The target is a plasmid stabilization protein from Mycobacteriaceae.

Target sequence: MALAFHPEAAQRWTSLCSSTQPYERAVREAVAAVLRRLDSDPQRHRVGAIQFTTTPTVWAQTVAVDEGADWVIIWTVDNATEIRILRIEPAPSL

Starting minibinder sequence: QVKFDIPFDLSSDGFFSDIASTYILLFFFLYRISKPPKKMSSDEIIKKLEENFKDKMDDKILEKIVKFIKESGGDLSKKNIEKFANALAQ

Modelled complex:
Amino acid sequence: MALAFHPEAAQRWTSLCSSTQPYERAVREAVAAVLRRLDSDPQRHRVGAIQFTTTPTVWAQTVAVDEGADWVIIWTVDNATEIRILRIEPAPSL
Amino acid sequence: QVKFDIPFDLSSDGFFSDIASTYILLFFFLYRISKPPKKMSSDEIIKKLEENFKDKMDDKILEKIVKFIKESGGDLSKKNIEKFANALAQ
């Protein structure tokens, strides 16, 4: 399984990876764990995610962060060989 | 496993556009705001909707979502969200 990033998601991921703020470093670590799971095992990427049966199917995973707003990762699967990350961002506020 | 039947074709409008992703964020938001322990009125839900999506969606689409929330009395169950998604797809 390979990861591809939509441009906005790539920009957000780059920003998280370069941040020195403790909160954003915690977000980076939590997001990285999800991305590693998506990269390693197609069956595992579906556990704990919300599935939307659009065309194509889209998945959304809440990323819990201890001391701040949760985040969300949104992706689709481009055949069995590629996961396309559509969004990495703070979850809409509740 | 939480699964929503949303009959949108995201590939026909230049898949990966901000609009397609914003619809997914909308349905994700509606699901999350409906979960315990939050018990929010229709007016509170609409306020949060506008705070999150006013600058991201066409005003006419937002008006439809606001109408849906009011008509459902703030009942954002899976069934109601899917019913709304089907109405939007028409």

All structures here are computer models, and every effect on binding is predicted from them rather than measured.

The first mutant is Asn52Ser, in the binder's second helix. Asn52 rests against target Pro92 and hydrogen bonds to both the backbone and side chain of target Ser93. Checked in silico, the edit looks like a large downgrade from the starting design. Serine still touches Pro92 but makes neither bond, probably because it is too short.

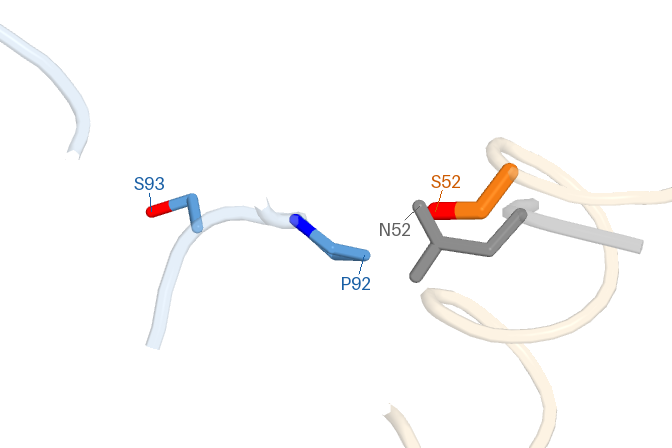
Asn52Ser beside target Pro92 and Ser93, with the old side chain gray, the new one orange and target residues blue. The close-ups each come from a single predicted structure, whose polar contacts are dashed; the text goes by what most predictions agree on, which may be fewer bonds.

Asn52Thr replaces the same asparagine, the partner of target Pro92 and Ser93, with a branched side chain. In simulations of the complex, this mutant is predicted to bind far less favorably than the starting design. Threonine also keeps Pro92 and loses the Ser93 bonds. Together, these mutants suggest that a short hydroxyl side chain cannot stand in for the longer amide, so Asn52 stays.

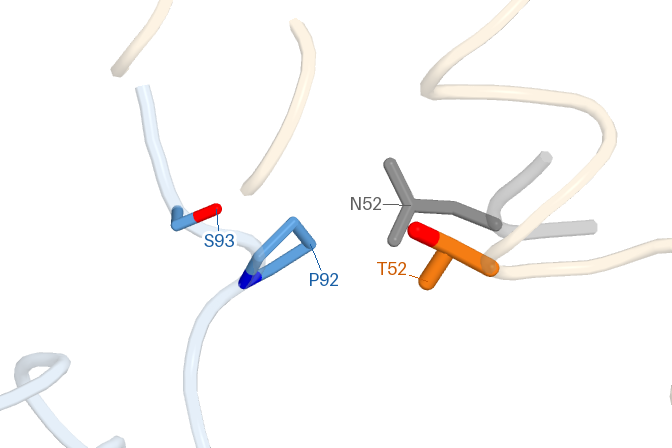
Asn52Thr beside target Pro92 and Ser93.

Leu10Met changes a binder loop residue that leans on target Thr54 and bonds backbone to backbone with Thr55. Against the starting design, the computed outcome is flat. Methionine preserves both contacts and also reaches target Val58. One sizable nonpolar side chain seems to serve as well as the other, and leucine is retained.

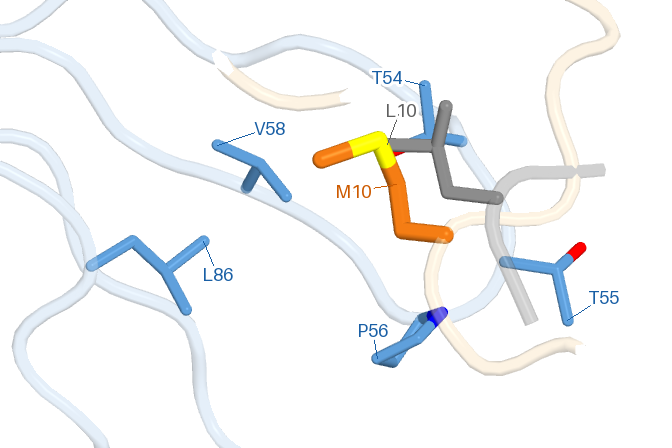
Leu10Met with target Thr54, Thr55, Pro56, Val58 and Leu86.

The next mutant combines Gln1Val and Phe4Asn. Binder Gln1 bonds to the backbone of target Arg46, while Phe4, in the binder's strand, lies against target Ile50 and Phe52 and pairs with the backbone of Gln51 and Thr53. Scoring of the model places it far below the starting design. Neither new residue holds a steady contact. Polar asparagine probably cannot anchor the strand on this nonpolar patch, though Gln1Val may contribute.

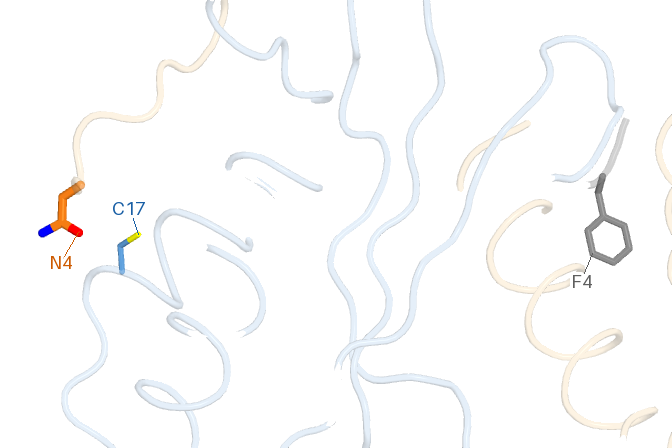
Phe4Asn with target Cys17, the old binder laid onto the new pose.

Ile6Trp and Leu25Ala enlarge one side chain and shrink another. Loop residue Ile6 touches target Phe52 and Thr54, and Leu25, in the binder's first helix, touches target Ile74 and Glu89. Here the edits sharply lower predicted binding. The model finds no reliable placement for the binder, so crowding by tryptophan and a gap left by alanine are only possibilities.

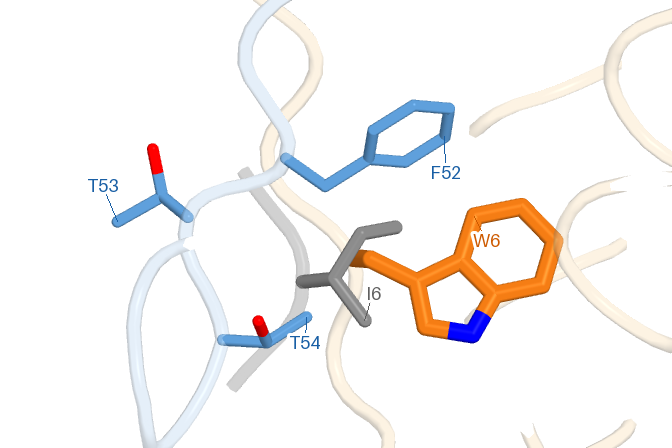
Ile6Trp with target Phe52, Thr53 and Thr54.

Asp9His comes with Phe53Leu. The binder's loop residue Asp9 touches target Thr55, and its second-helix Phe53 rests on target Pro92. For binding, the pair is predicted to be strongly detrimental. The bound arrangement is uncertain, so contacts cannot explain the drop or assign it to either edit.

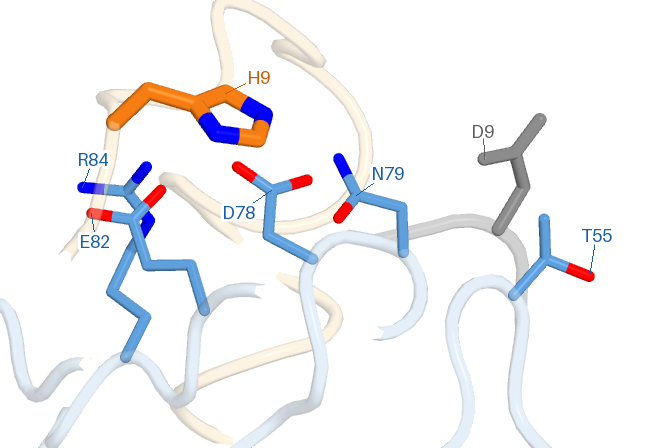
Asp9His laid onto the earlier design's pose, with target Thr55, Asp78, Asn79, Glu82 and Arg84.

Asp18Trp and Arg32Leu remove charges from the binder's first helix. Asp18 forms a salt bridge with target Arg87, near the like-charged Glu8, while binder Arg32 bridges to target Asp70 and touches Leu94. Checked in silico, this looks like a major downgrade. No dependable complex emerges. Giving up the salt bridges may cost more than any relief from repulsion returns.

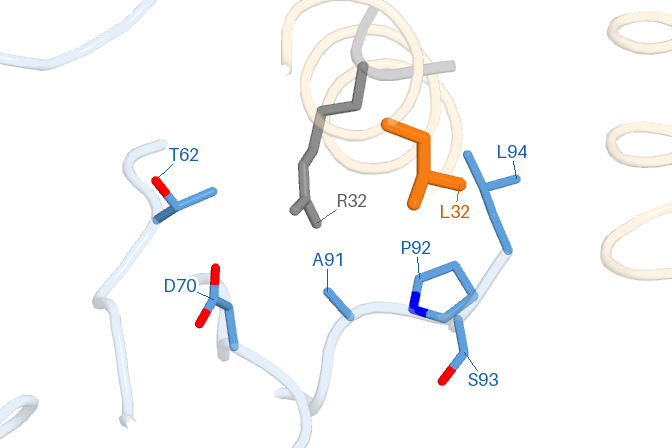
Arg32Leu with target Thr62, Asp70 and Ala91 through Leu94.

Asp5Phe and Lys48Thr alter the binder's loop and second helix. Asp5 hydrogen bonds to target Thr53, and Lys48 lies against target Leu94 and bonds to its backbone. In simulations, the mutant is predicted to bind less favorably than the starting design. Both new residues touch the same partners without the hydrogen bonds, and either loss could explain the decline.

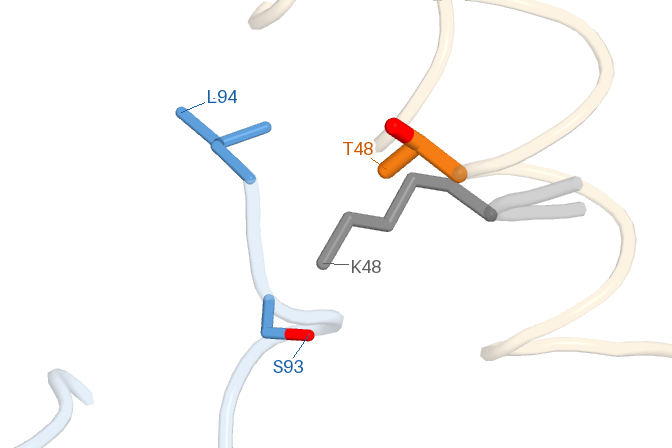
Lys48Thr beside target Ser93 and Leu94.

Phe8Tyr is paired with Phe27Ala. Loop residue Phe8 makes a backbone bond to target Thr55, and first-helix Phe27 meets target Phe52. Compared with the starting design, the computed outcome is negative for binding. Both contacts survive, so the cause is unclear. Alanine offers the target's ring less surface, but tyrosine's added hydroxyl could also matter.

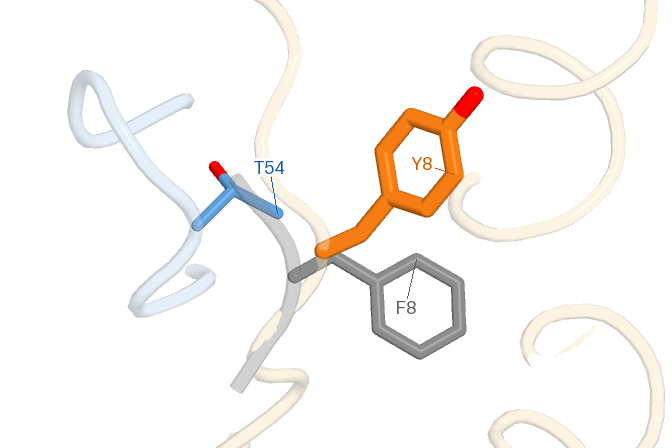
Phe8Tyr beside target Thr54.

Val2Thr swaps a methyl group for a hydroxyl in the binder's strand, where Val2 touches target Ile50 and pairs with the backbone of Gln51. Scoring of the modelled complex places it above the starting design, and it becomes the best design so far. Threonine keeps both contacts, consistent with its valine-like shape and preference for strands. Farther along, binder Leu10 reaches target Val58, and binder Phe16 gains contact with target Ile74 and a backbone hydrogen bond to Arg87. The benefit may come from a better-seated loop, since the local contacts do not explain it.

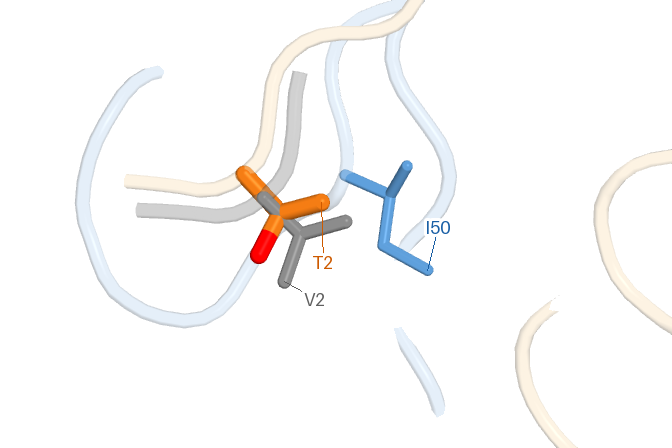
Val2Thr beside target Ile50.

With Thr2 carried forward, Leu25His puts a polar ring where the first helix now touches target Ile74 and Pro92. Here the edit lowers predicted binding. Histidine contacts target Val72 and Pro92 and hydrogen bonds to Glu89, but leaves Ile74, while binder Phe15 loses contacts of its own. A new hydrogen bond apparently does not make up for leucine's nonpolar fit.

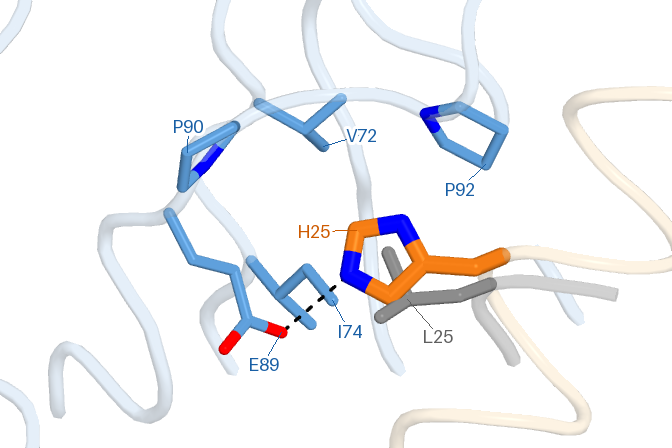
Leu25His with target Val72, Ile74, Glu89, Pro90 and Pro92.

Leu10Ser and Phe16Tyr add hydroxyls to the binder's loop. Leu10 touches target Thr54 and Val58, and Phe16 sits among target Ile74, Leu86 and Arg87. For binding, the combination is expected to be highly detrimental. Serine bonds to the backbone of target Thr55 but gives up leucine's packing, and tyrosine only grazes target Pro56 and Val58. The loop probably depends on nonpolar anchors, though the two effects cannot be separated.

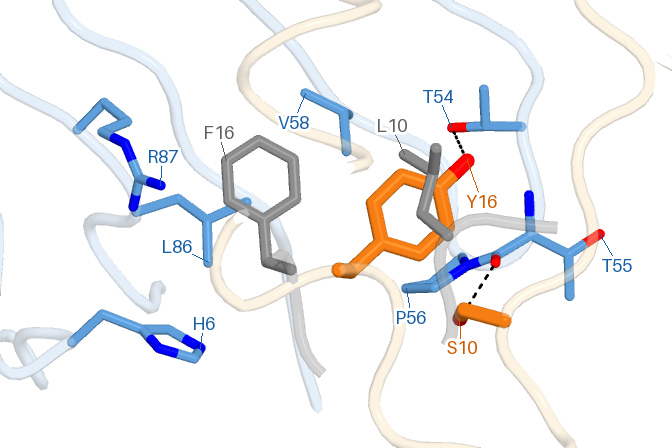
Phe16Tyr and Leu10Ser with target His6, Thr54, Thr55, Pro56, Val58, Leu86 and Arg87.

Leu10Glu, on its own, places a charge where leucine meets target Thr54 and Val58. Checked in silico, it looks like a steep downgrade from the best design so far. The binder cannot be placed with confidence. Since methionine is tolerated here and the serine-containing mutant fares badly, the position seems to need hydrophobic bulk.

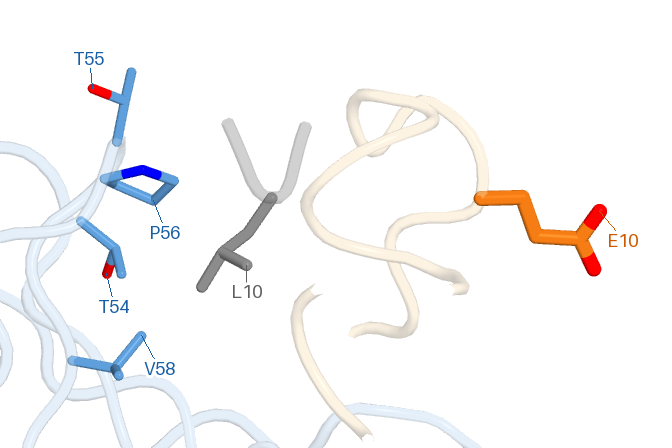
Leu10Glu laid onto the earlier design's pose, with target Thr54, Thr55, Pro56 and Val58.

Phe8Ser removes the ring from a loop residue whose only steady contact is its backbone bond to target Thr55. In simulations, this mutant is predicted to bind much less favorably than the best design so far. Serine merely brushes Thr55, and binder Leu10 and Phe15 lose contacts too. The ring may hold the loop in shape, which would let it matter without pressing on the target itself.

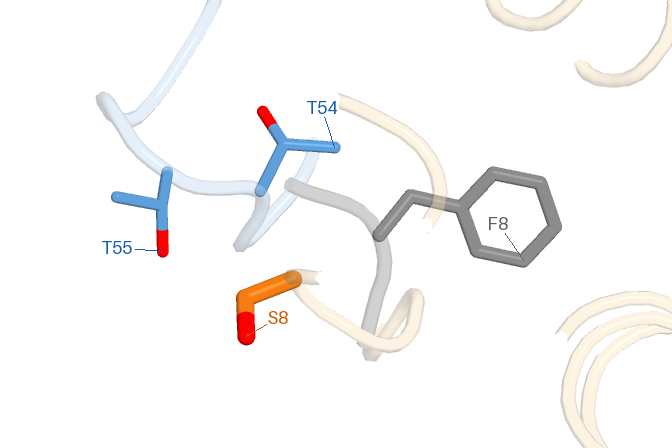
Phe8Ser beside target Thr54 and Thr55.

Asp5Glu and Lys48Val change the aspartate that bonds to target Thr53 and the lysine that lies along target Leu94. Against the best design so far, the computed outcome is strongly negative. Glutamate touches Thr53 without the hydrogen bond, and valine hardly reaches target Ser93 and Leu94. Side-chain length may matter at both sites, but neither has been edited alone.

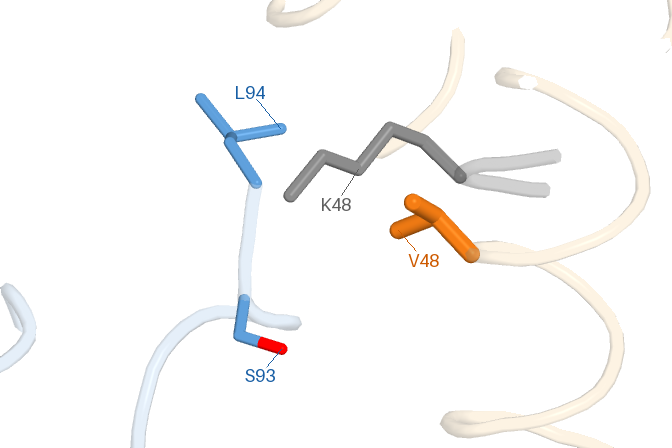
Lys48Val beside target Ser93 and Leu94.

Leu25Ala now appears by itself, trimming the helix residue that rests on target Ile74 and Pro92. Scoring of the model puts it far below the best design so far. Alanine only skims Pro92, and binder Phe16 also parts from Ile74. As with histidine, the likely problem is the loss of leucine's fit against this nonpolar surface.

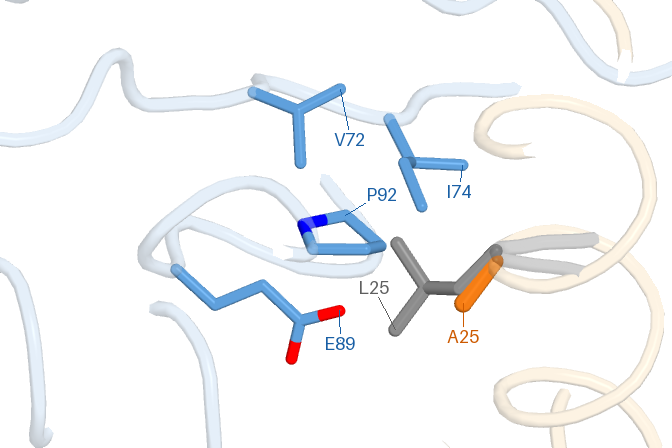
Leu25Ala with target Val72, Ile74, Glu89 and Pro92.

Lys3Gln and Phe4Ile change neighbors in the binder's strand. Lys3 touches target Gln51 and Thr53, while Phe4 covers target Ile50 and Phe52. Here the edits raise predicted binding, and both join Thr2 in the best design so far. The new residues keep that packing and the backbone pairing. Binder Ile6 gains a backbone hydrogen bond to target Thr53 as position 4 gives one up, and binder Arg32 bonds to target Thr62. Isoleucine favors strands and, unlike the earlier asparagine, remains nonpolar, which may help, although glutamine could share the credit.

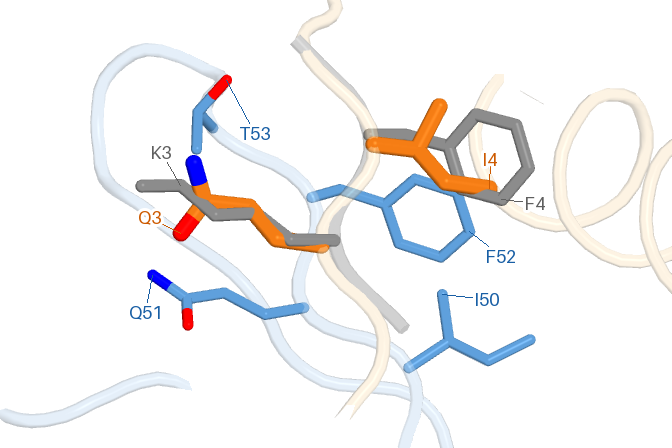
Phe4Ile and Lys3Gln with target Ile50, Gln51, Phe52 and Thr53.

Phe8Tyr returns on this new background, together with Lys48Trp. Phe8 bonds through its backbone to target Thr55, and Lys48 touches target Leu94. For binding, the pair is predicted to be severely detrimental. The model gives no trustworthy arrangement to explain why. Both mutants containing Tyr8 fall behind, but each carries another edit that could be responsible.

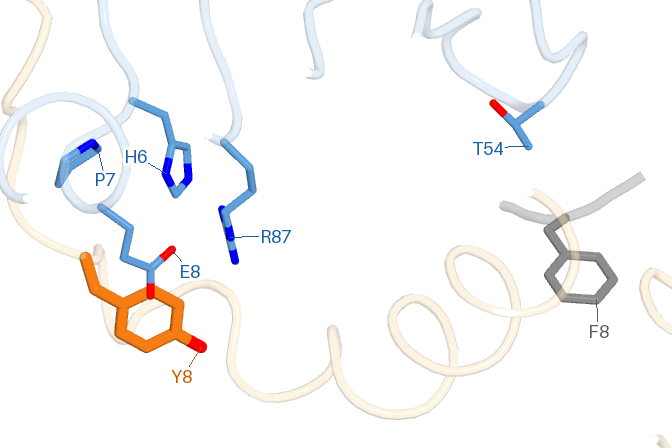
Phe8Tyr laid onto the earlier design's pose, with target His6, Pro7, Glu8, Thr54 and Arg87.

Ile6Leu and Phe15Pro both lie in the binder's loop. Ile6 touches target Thr54 and bonds through its backbone to Thr53, while binder Phe15 touches target Leu86 and bonds through its backbone to target His6. Checked in silico, the pair looks like a wash, and it is not kept. Leucine adds contact with target Phe52. Proline, which lacks a backbone NH, scarcely meets His6, but binder Phe16 takes up a bond to that residue. Gains and losses may simply cancel.

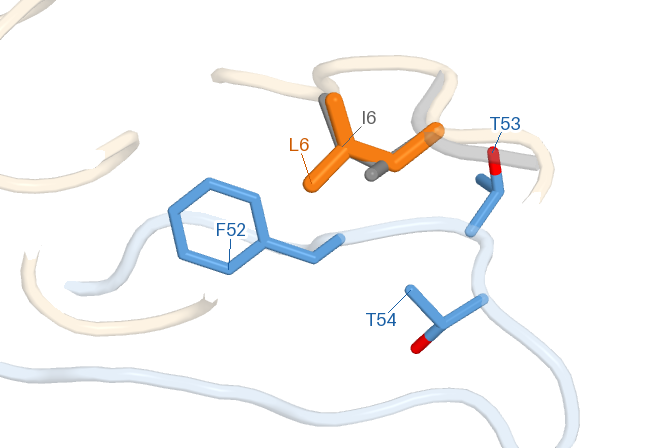
Ile6Leu with target Phe52, Thr53 and Thr54.

The best design overall carries Val2Thr, Lys3Gln and Phe4Ile. It is predicted to bind far better than the starting design, and its interface is modelled with confidence.

Final sequence: QTQIDIPFDLSSDGFFSDIASTYILLFFFLYRISKPPKKMSSDEIIKKLEENFKDKMDDKILEKIVKFIKESGGDLSKKNIEKFANALAQ

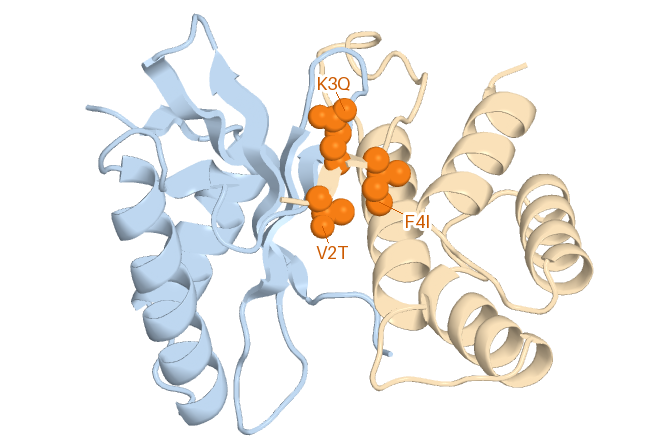
The final complex, with the target pale blue, the binder pale orange and the side chains from Val2Thr, Lys3Gln and Phe4Ile as orange spheres.

For this target, the predictions favor a short binder strand paired with the backbone of target Gln51 and Thr53. All the retained edits lie in that strand: branched threonine at position 2, uncharged glutamine at 3, and nonpolar isoleucine at 4, facing target Ile50 and Phe52. In the binder's following loop, they favor phenylalanine at 8, leucine or methionine at 10 and, on less direct evidence, phenylalanine at 16.

The binder's first helix supplies a broad nonpolar face. Its Leu25 is preferred to histidine or alanine against target Ile74 and Pro92, while its Ile24, Phe28, Phe29 and Tyr31 also contact the target but remain untested. In the second helix, the models favor asparagine at 52 for its bonds to target Ser93. Binder Asp5, Asp18, Arg32 and Lys48 seem worth keeping, although the evidence comes only from paired edits.

The predictions argue against shrinking the hydrophobic anchors or making them polar, replacing the amide at 52 with a short hydroxyl side chain, and treating a loop side chain as spare because only its backbone meets the target. They favor modest strand edits that preserve both the backbone pairing and the nonpolar packing.